# Shaping a minibinder for ribonuclease VapC

This site on ribonuclease VapC poses a problem of mixed chemistry: small and branched nonpolar side chains lie among acids and arginines, across helices, strands and loops. Any polar group that a binder covers gives up water and needs something in return.

Target sequence: MTLLYLDASAIAKLLRTEAETAALERWIGQHGGMRRVVTCDLAQTEVRRLLHRLGADEVERSAADALLNAIARVRLTPELMLEAGELAPGTALRSLDAIHAAAALKLGHGVSWFVTYDKRQGEVAADAGLPVASPR

Starting minibinder, 71 residues: MKKMTKKDEKKLEREKKYFAKFSRYFAGYDDEEVKQEFEDIGFPREDVSTGAKEALENAKNNIKEYKKQFE

Backbone model:
Amino acid sequence: MTLLYLDASAIAKLLRTEAETAALERWIGQHGGMRRVVTCDLAQTEVRRLLHRLGADEVERSAADALLNAIARVRLTPELMLEAGELAPGTALRSLDAIHAAAALKLGHGVSWFVTYDKRQGEVAADAGLPVASPR
Amino acid sequence: MKKMTKKDEKKLEREKKYFAKFSRYFAGYDDEEVKQEFEDIGFPREDVSTGAKEALENAKNNIKEYKKQFE
Repeated sequence: MTLLYLDASAIAKLLRTEAETAALERWIGQHGGMRRVVTCDLAQTEVRRLLHRLGADEVERSAADALLNAIARVRLTPELMLEAGELAPGTALRSLDAIHAAAALKLGHGVSWFVTYDKRQGEVAADAGLPVASPR
Repeated sequence: MKKMTKKDEKKLEREKKYFAKFSRYFAGYDDEEVKQEFEDIGFPREDVSTGAKEALENAKNNIKEYKKQFE
């Protein structure tokens, strides 16, 4: 069973052509394709806010909404948010990094890879026991 | 008749690029083996398959509606 959890940094590379986009697309294809990609509800907020910061027009914003509606998403339930709040107690863990990690952990052994290009997110995921990838 | 500007052409090309991209990304979303894998982890694929179909249809409709202004 292969699920590929992508955070907002990875999803953004599927929307915008960046240096890593081709490698990411090939890597996803080698691991079962886009239908194996999952994220959580937080990614919708993060991608939308990123696109506003980058000055994206309505074409790009509409494409982002469409892509995110075609990706399976872990729901941010009150239970998940409490679990995220309990990750790595006593550390300076950022709340958004904890939420992505908790969402991926909720999928259990189904998650084969946590895919991110954000160094702090990658460290959080790895510390939580998730296999981390940043295809190049 | 309405004349297509360079900005109109760029916008249409970007819509076409997204349609092509999503066609590649969402190929095979109805594969029965993949559906079973999602069900095994409690993650029904029906919502994802519907979303993929809507993404493709929206991209196609955007191209159609945009071109309509210049026919």

The structures, and the verdicts on whether binding rises, falls or holds, are computed rather than measured. Each step mutates the parent sequence, meaning the best design so far, and only improvements are carried forward.

## Y29K/D31L

What does Y29K/D31L do to complex formation with the target?

Complex formation is predicted to be disfavoured. In a binder loop, Y29 hydrogen-bonds to the backbone of target M34 and A70, whereas lysine loses M34. On helix 2, D31L removes a salt bridge to target R35. Either loss could matter.

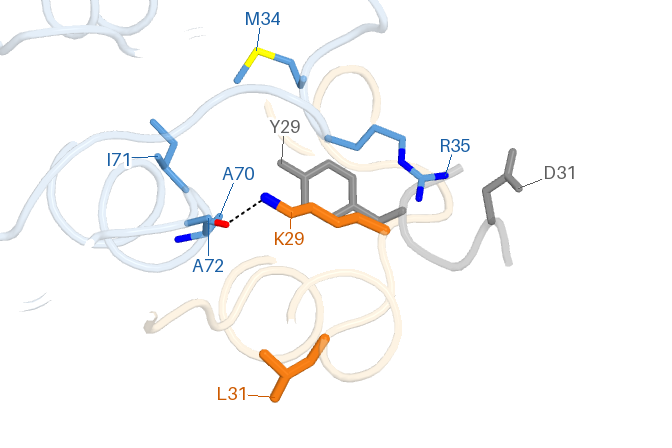
Y29K/D31L near target M34, R35 and A70, with old side chains gray, new ones orange and target residues blue. In every panel, a dashed line is a polar contact in that particular model; only those that persist from model to model count as bonds in the text.

## Y18K/R24N

May I ask whether Y18K/R24N is bad news for binding?

Yes, it is predicted to be. On helix 1, Y18K trades packing against target V59 and a hydrogen bond to the target's L15 backbone for a bond to its S62, probably a poor exchange. Binder R24 only grazes the target to begin with.

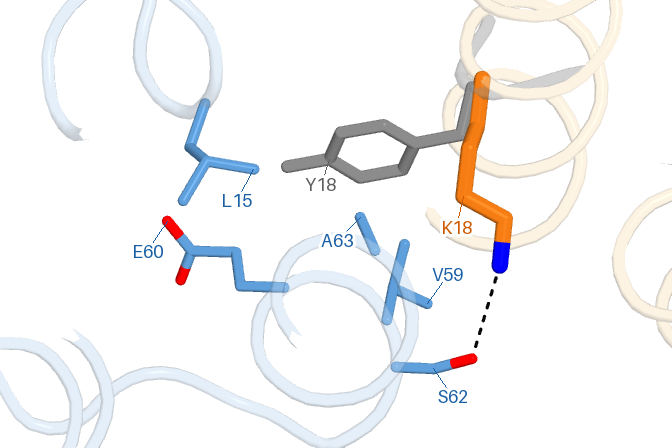
Y18K near target L15, V59, S62 and A63.

## Y25Q/F38A/F43D

Which direction does binding move with Y25Q/F38A/F43D?

Sharply downward, in the prediction. The binder gives up three aromatic rings that cover target residues including M34, L3 and V38. No reliable pose emerges, so the new contacts are unknown.

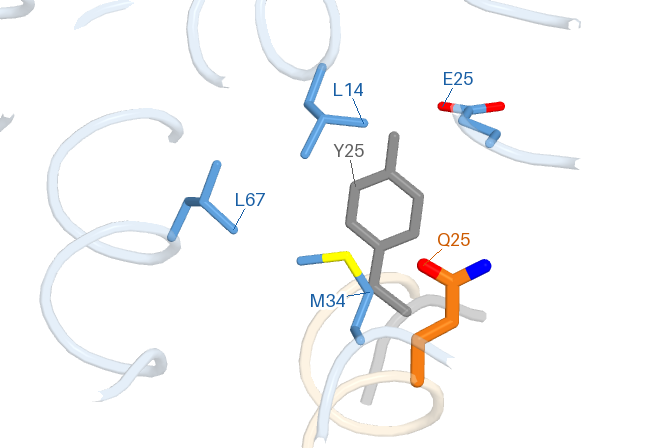
Y25Q near target L14, E25 and M34.

## A27L/D31A/F43N

How does complex formation respond to A27L/D31A/F43N?

It is predicted to be strongly disfavoured. The binder's loop residue F43 lies against target V38, A72, R73 and V74, a patch that asparagine abandons. D31A also removes the salt bridge to target R35, and binder L27 finds no lasting partner.

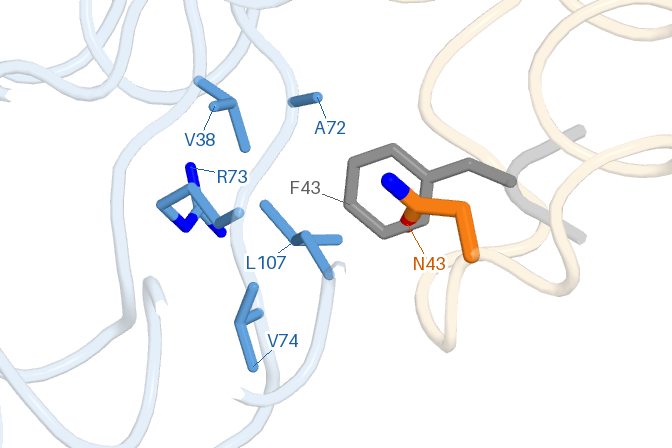
F43N near target V38, A72, R73 and V74.

## K2R/E15M

Is K2R/E15M bad news for binding?

No, the prediction is good news, and this becomes the parent sequence. Binder position 2 makes no stable contact either way. Position 15, on helix 1, rests against target V59 before and after. Methionine plausibly suits that nonpolar neighbour better than glutamate, though neither mutation is tested alone.

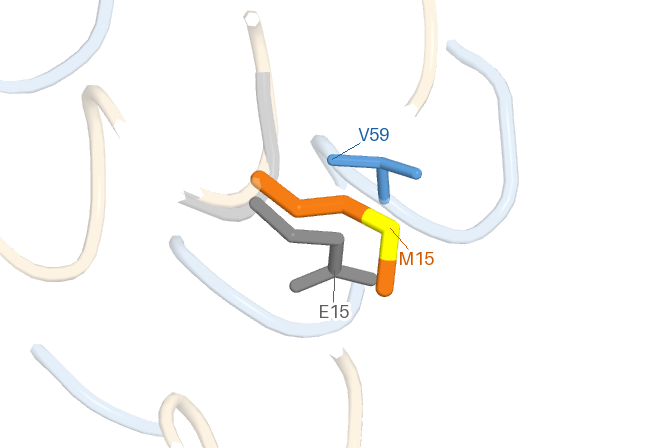
E15M beside target V59.

## M15E/Y29L/F38N

Which way does binding go with M15E/Y29L/F38N?

Predicted binding goes down. Glutamate returns beside target V59, and Y29L loses the hydrogen bonds to the target backbone at M34 and A70, since leucine has no hydroxyl. On helix 2, F38N nearly lets go of target L3.

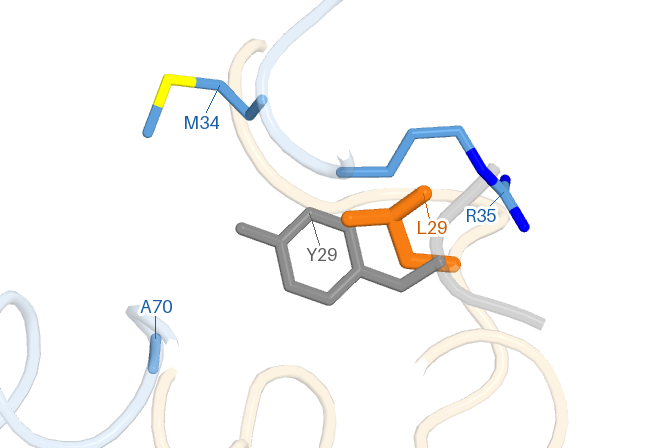
Y29L near target M34, R35 and A70.

## G28S/E37G

Can you predict the effect of G28S/E37G on complex formation?

It is expected to be disfavoured. The binder's loop serine gains a hydrogen bond to target R35, but E37G loses a salt bridge to target R36 and most contact with target M1. Glycine may also loosen helix 2.

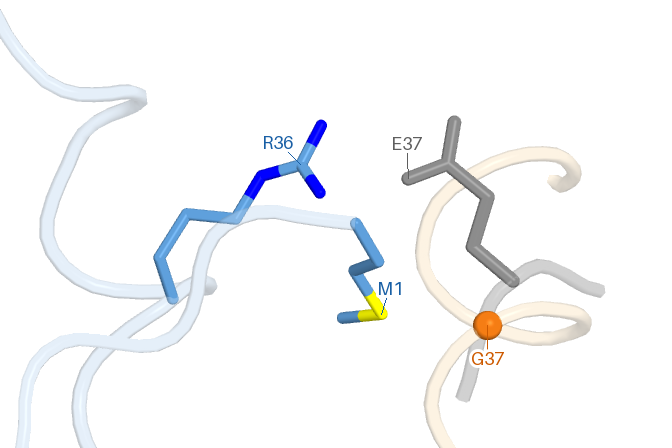
E37G near target M1 and R36.

## K21P/R45W

Would K21P/R45W be bad news for the binder?

Neither good nor bad: predicted binding is about level, and the parent sequence stays. K21P removes a hydrogen bond to the backbone of target L14, and binder W45 finds no steady partner. The pose shifts, and new packing by binder F22, F26 and F38 may compensate.

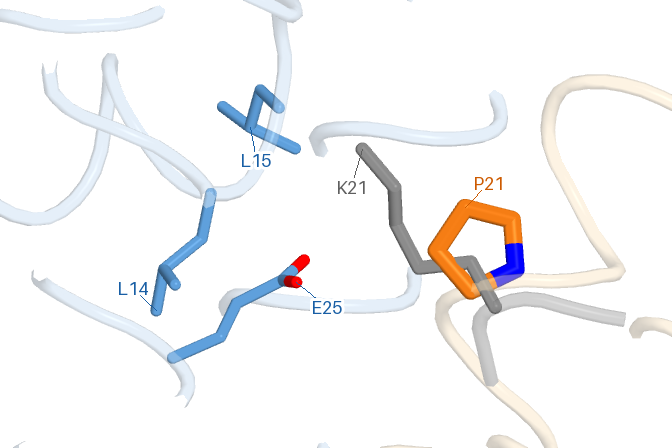
K21P near target L14, L15 and E25.

## F22K/F26R/D47L

Where does binding move with F22K/F26R/D47L?

Far downward, as modelled. The two helix 1 phenylalanines cover target A63, A66, L67 and A70, and their charged replacements retain only A66. That nonpolar surface probably cannot repay desolvating a charge. Binder L47 gains a backbone hydrogen bond to target R75, without rescuing the design.

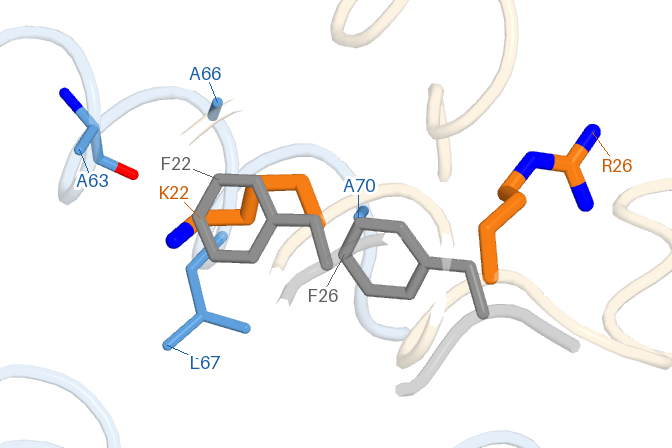
F22K/F26R near target A63, A66, L67 and A70.

## R14E/F43N

What happens to complex formation with R14E/F43N?

It is predicted to be disfavoured. On helix 1, R14E replaces a salt bridge to target D57 with a negative charge near target D57 and E60, which should repel it. F43N again strips the binder loop of nonpolar contacts.

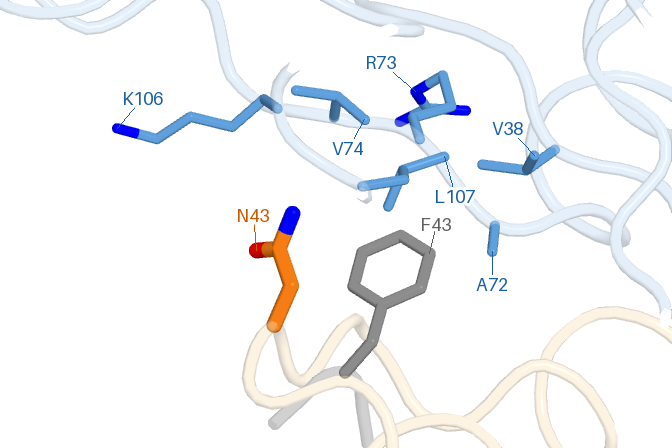
F43N near target V38, A72, R73 and L107.

## E37I/F38N

Might I ask if E37I/F38N is bad news?

Yes, binding is computed to weaken. Binder I37 reaches target L3 as F38N leaves it, and binder E33 takes over the salt bridge to target R36. These substitutes apparently fall short of the original glutamate and ring.

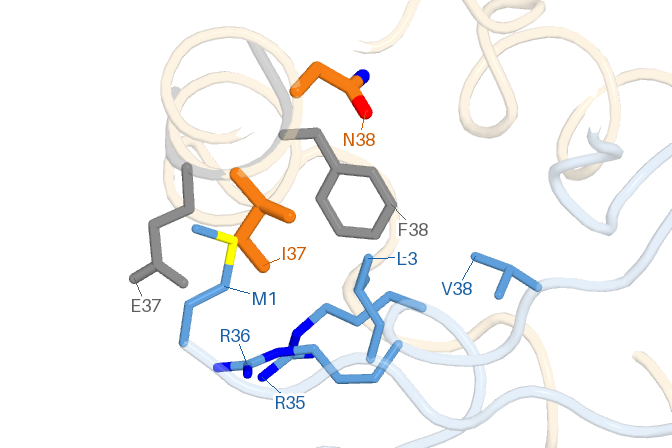
E37I/F38N near target M1, L3 and R36.

## Y25M/Y29E/F43S

In which direction does Y25M/Y29E/F43S take binding?

Downward, by prediction. On helix 1, Y25M keeps packing against target L14 and M34 but loses its hydrogen bonds, including one to target E25. Y29E holds only target R35, and F43S merely brushes target K106 and L107.

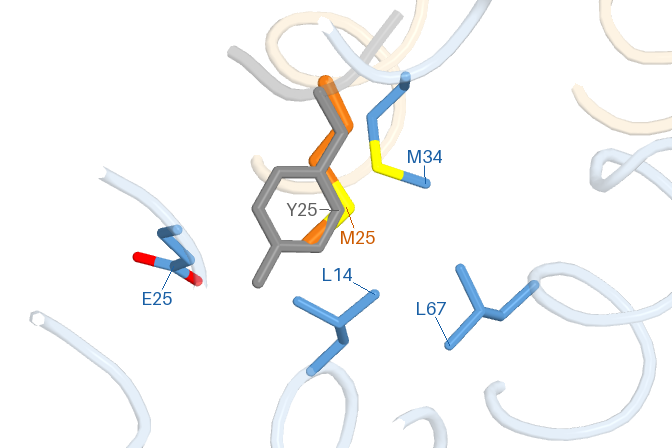
Y25M near target L14, E25 and M34.

## K21I/Y29L/F43D

How does K21I/Y29L/F43D affect complex formation?

It is predicted to be heavily disfavoured. K21I and Y29L remove hydrogen bonds to the target backbone at L14, M34 and A70. F43D offers a charge to the largely nonpolar patch around target V38 and loses nearly all contact there.

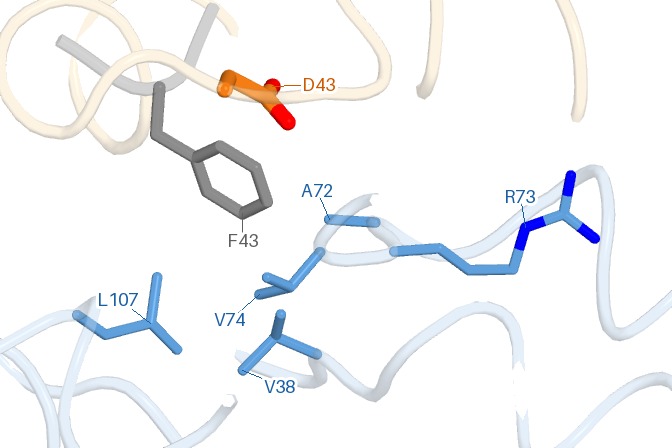
F43D near target V38, A72 and L107.

## R14E/Y18F/F22A

Does R14E/Y18F/F22A spell bad news for binding?

Yes, very bad news in the model. Binder F18 still packs, now against target A63 and L67, but binder E14 and A22 lose their hold. Although binder K11 picks up the salt bridge to target D57, alanine probably leaves a gap where the ring belongs.

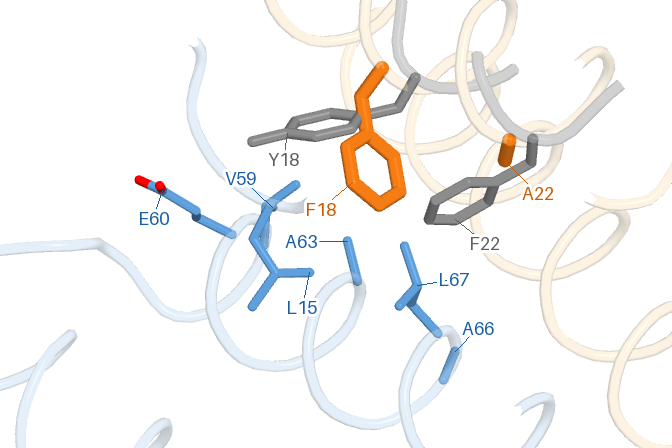
Y18F/F22A near target A63, A66 and L67.

## R14H/E37Q/F38W

Which way does R14H/E37Q/F38W push binding?

Downward, according to the prediction. Binder W38 adds packing against target V38 and A72 and a hydrogen bond to the target's R35 backbone. However, R14H and E37Q drop the salt bridges to target D57 and R36, so tryptophan's own effect is unclear.

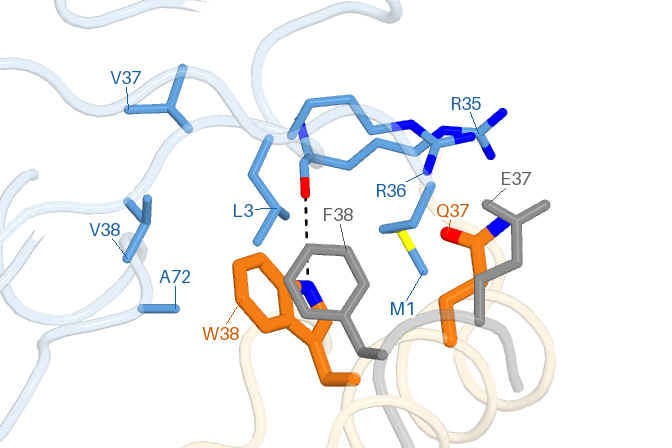
E37Q/F38W near target L3, R35, R36, V38 and A72.

## F43N/A52V

What outcome does F43N/A52V have for complex formation?

It is expected to be disfavoured. On helix 3, A52V makes fuller contact with target A70, while F43N only skims target R73. The missing ring is a likely cost, though valine may contribute.

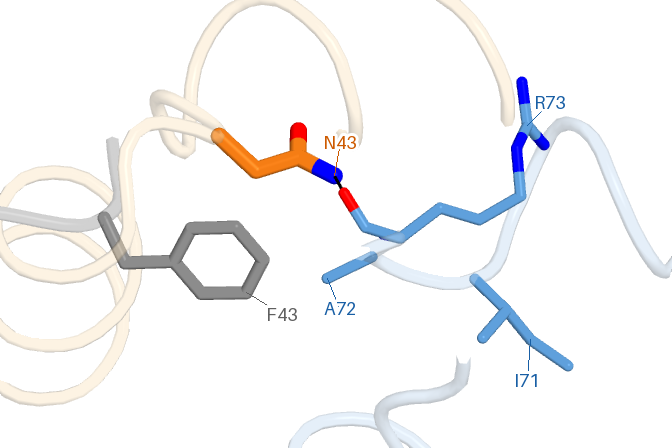
F43N near target I71, A72 and R73, with the old binder laid onto the new pose.

## Y25K/E37F/F43I

May I ask whether Y25K/E37F/F43I is bad news?

No, predicted binding improves, making this the parent sequence. Y25K turns a hydrogen bond with target E25 into a salt bridge while still touching target M34. E37F gives up target R36 but covers target M1 and L3. In the shifted pose, binder I43 lies against target K106 and L107. Each pairing makes chemical sense, but none can be credited alone.

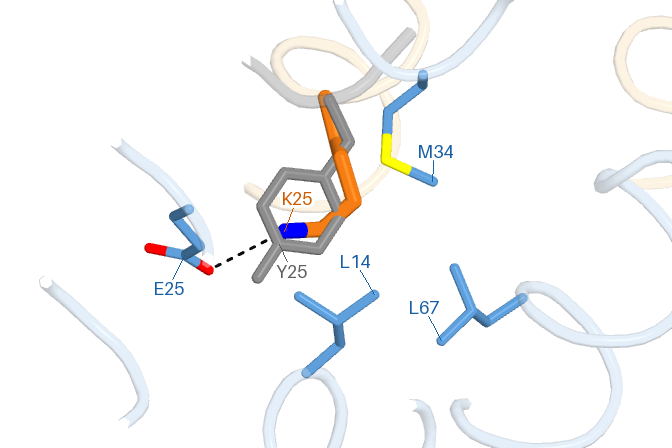
Y25K near target L14, E25 and M34.

## R14I/A52V

Which direction does binding take with R14I/A52V?

Steeply downward, as computed, with no trustworthy pose. R14I cannot keep the salt bridge to target D57, and A52V may crowd target A70, which alanine now touches. Without a pose, the explanation stays tentative.

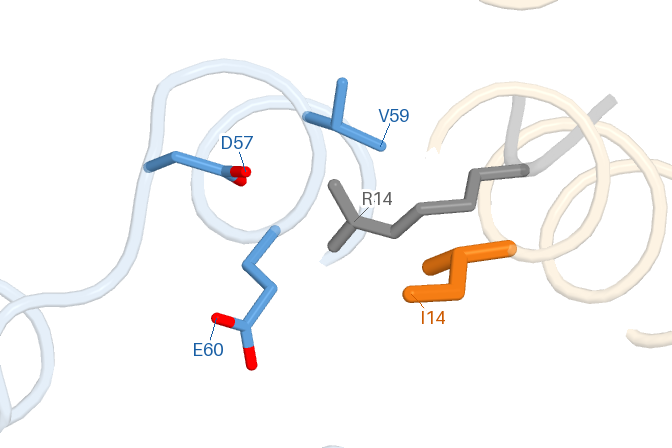
R14I near target D57, V59 and E60.

## M15I/A52V

How does complex formation fare with M15I/A52V?

It is predicted to be disfavoured. The mutated positions still touch target V59 and A70, respectively, but binder A55 loses target A66 and A70. The bulkier valine may prop helix 3 away, and both β-branched replacements tend to suit helices less well.

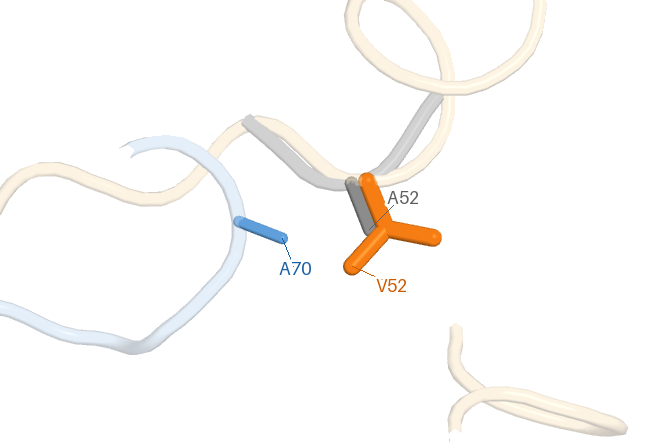
A52V beside target A70.

## K2R/E15M/Y25K/E37F/F43I

The best design carries these mutations and is predicted to bind far better than the start, with a confidently modelled interface.

Final sequence: MRKMTKKDEKKLERMKKYFAKFSRKFAGYDDEEVKQFFEDIGIPREDVSTGAKEALENAKNNIKEYKKQFE

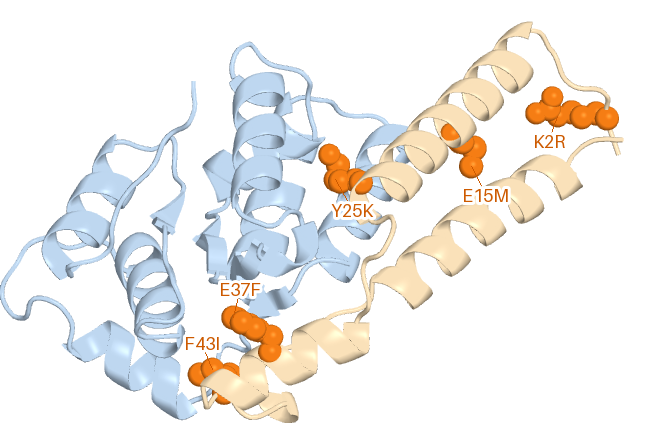
The final complex, with the target pale blue, the binder pale orange and side chains that differ from the start as orange spheres.

## What does this target want from a binder?

Along helix 1, the predictions favour nonpolar side chains flanked by positive charges. Binder M15, Y18, F22 and F26 cover the target surface from V59 to I71, while binder K11, R14 and K25 pair with target E58, D57 and E25, respectively.

Beyond that helix, they favour binder Y29 against target M34 and R35, binder F37 and F38 around target L3, and a sizeable nonpolar residue at binder position 43 near target L107. The following loop bonds backbone to backbone with target R73 and R75, and the small binder residues A52 and A55 sit close against target A70.

The predictions argue against an acid near target D57, small or polar replacements at binder positions 22, 26, 38 and 43, loss of binder R14, Y18 or Y29, and valine at binder position 52. Because the mutations come in groups, each of these preferences remains an inference.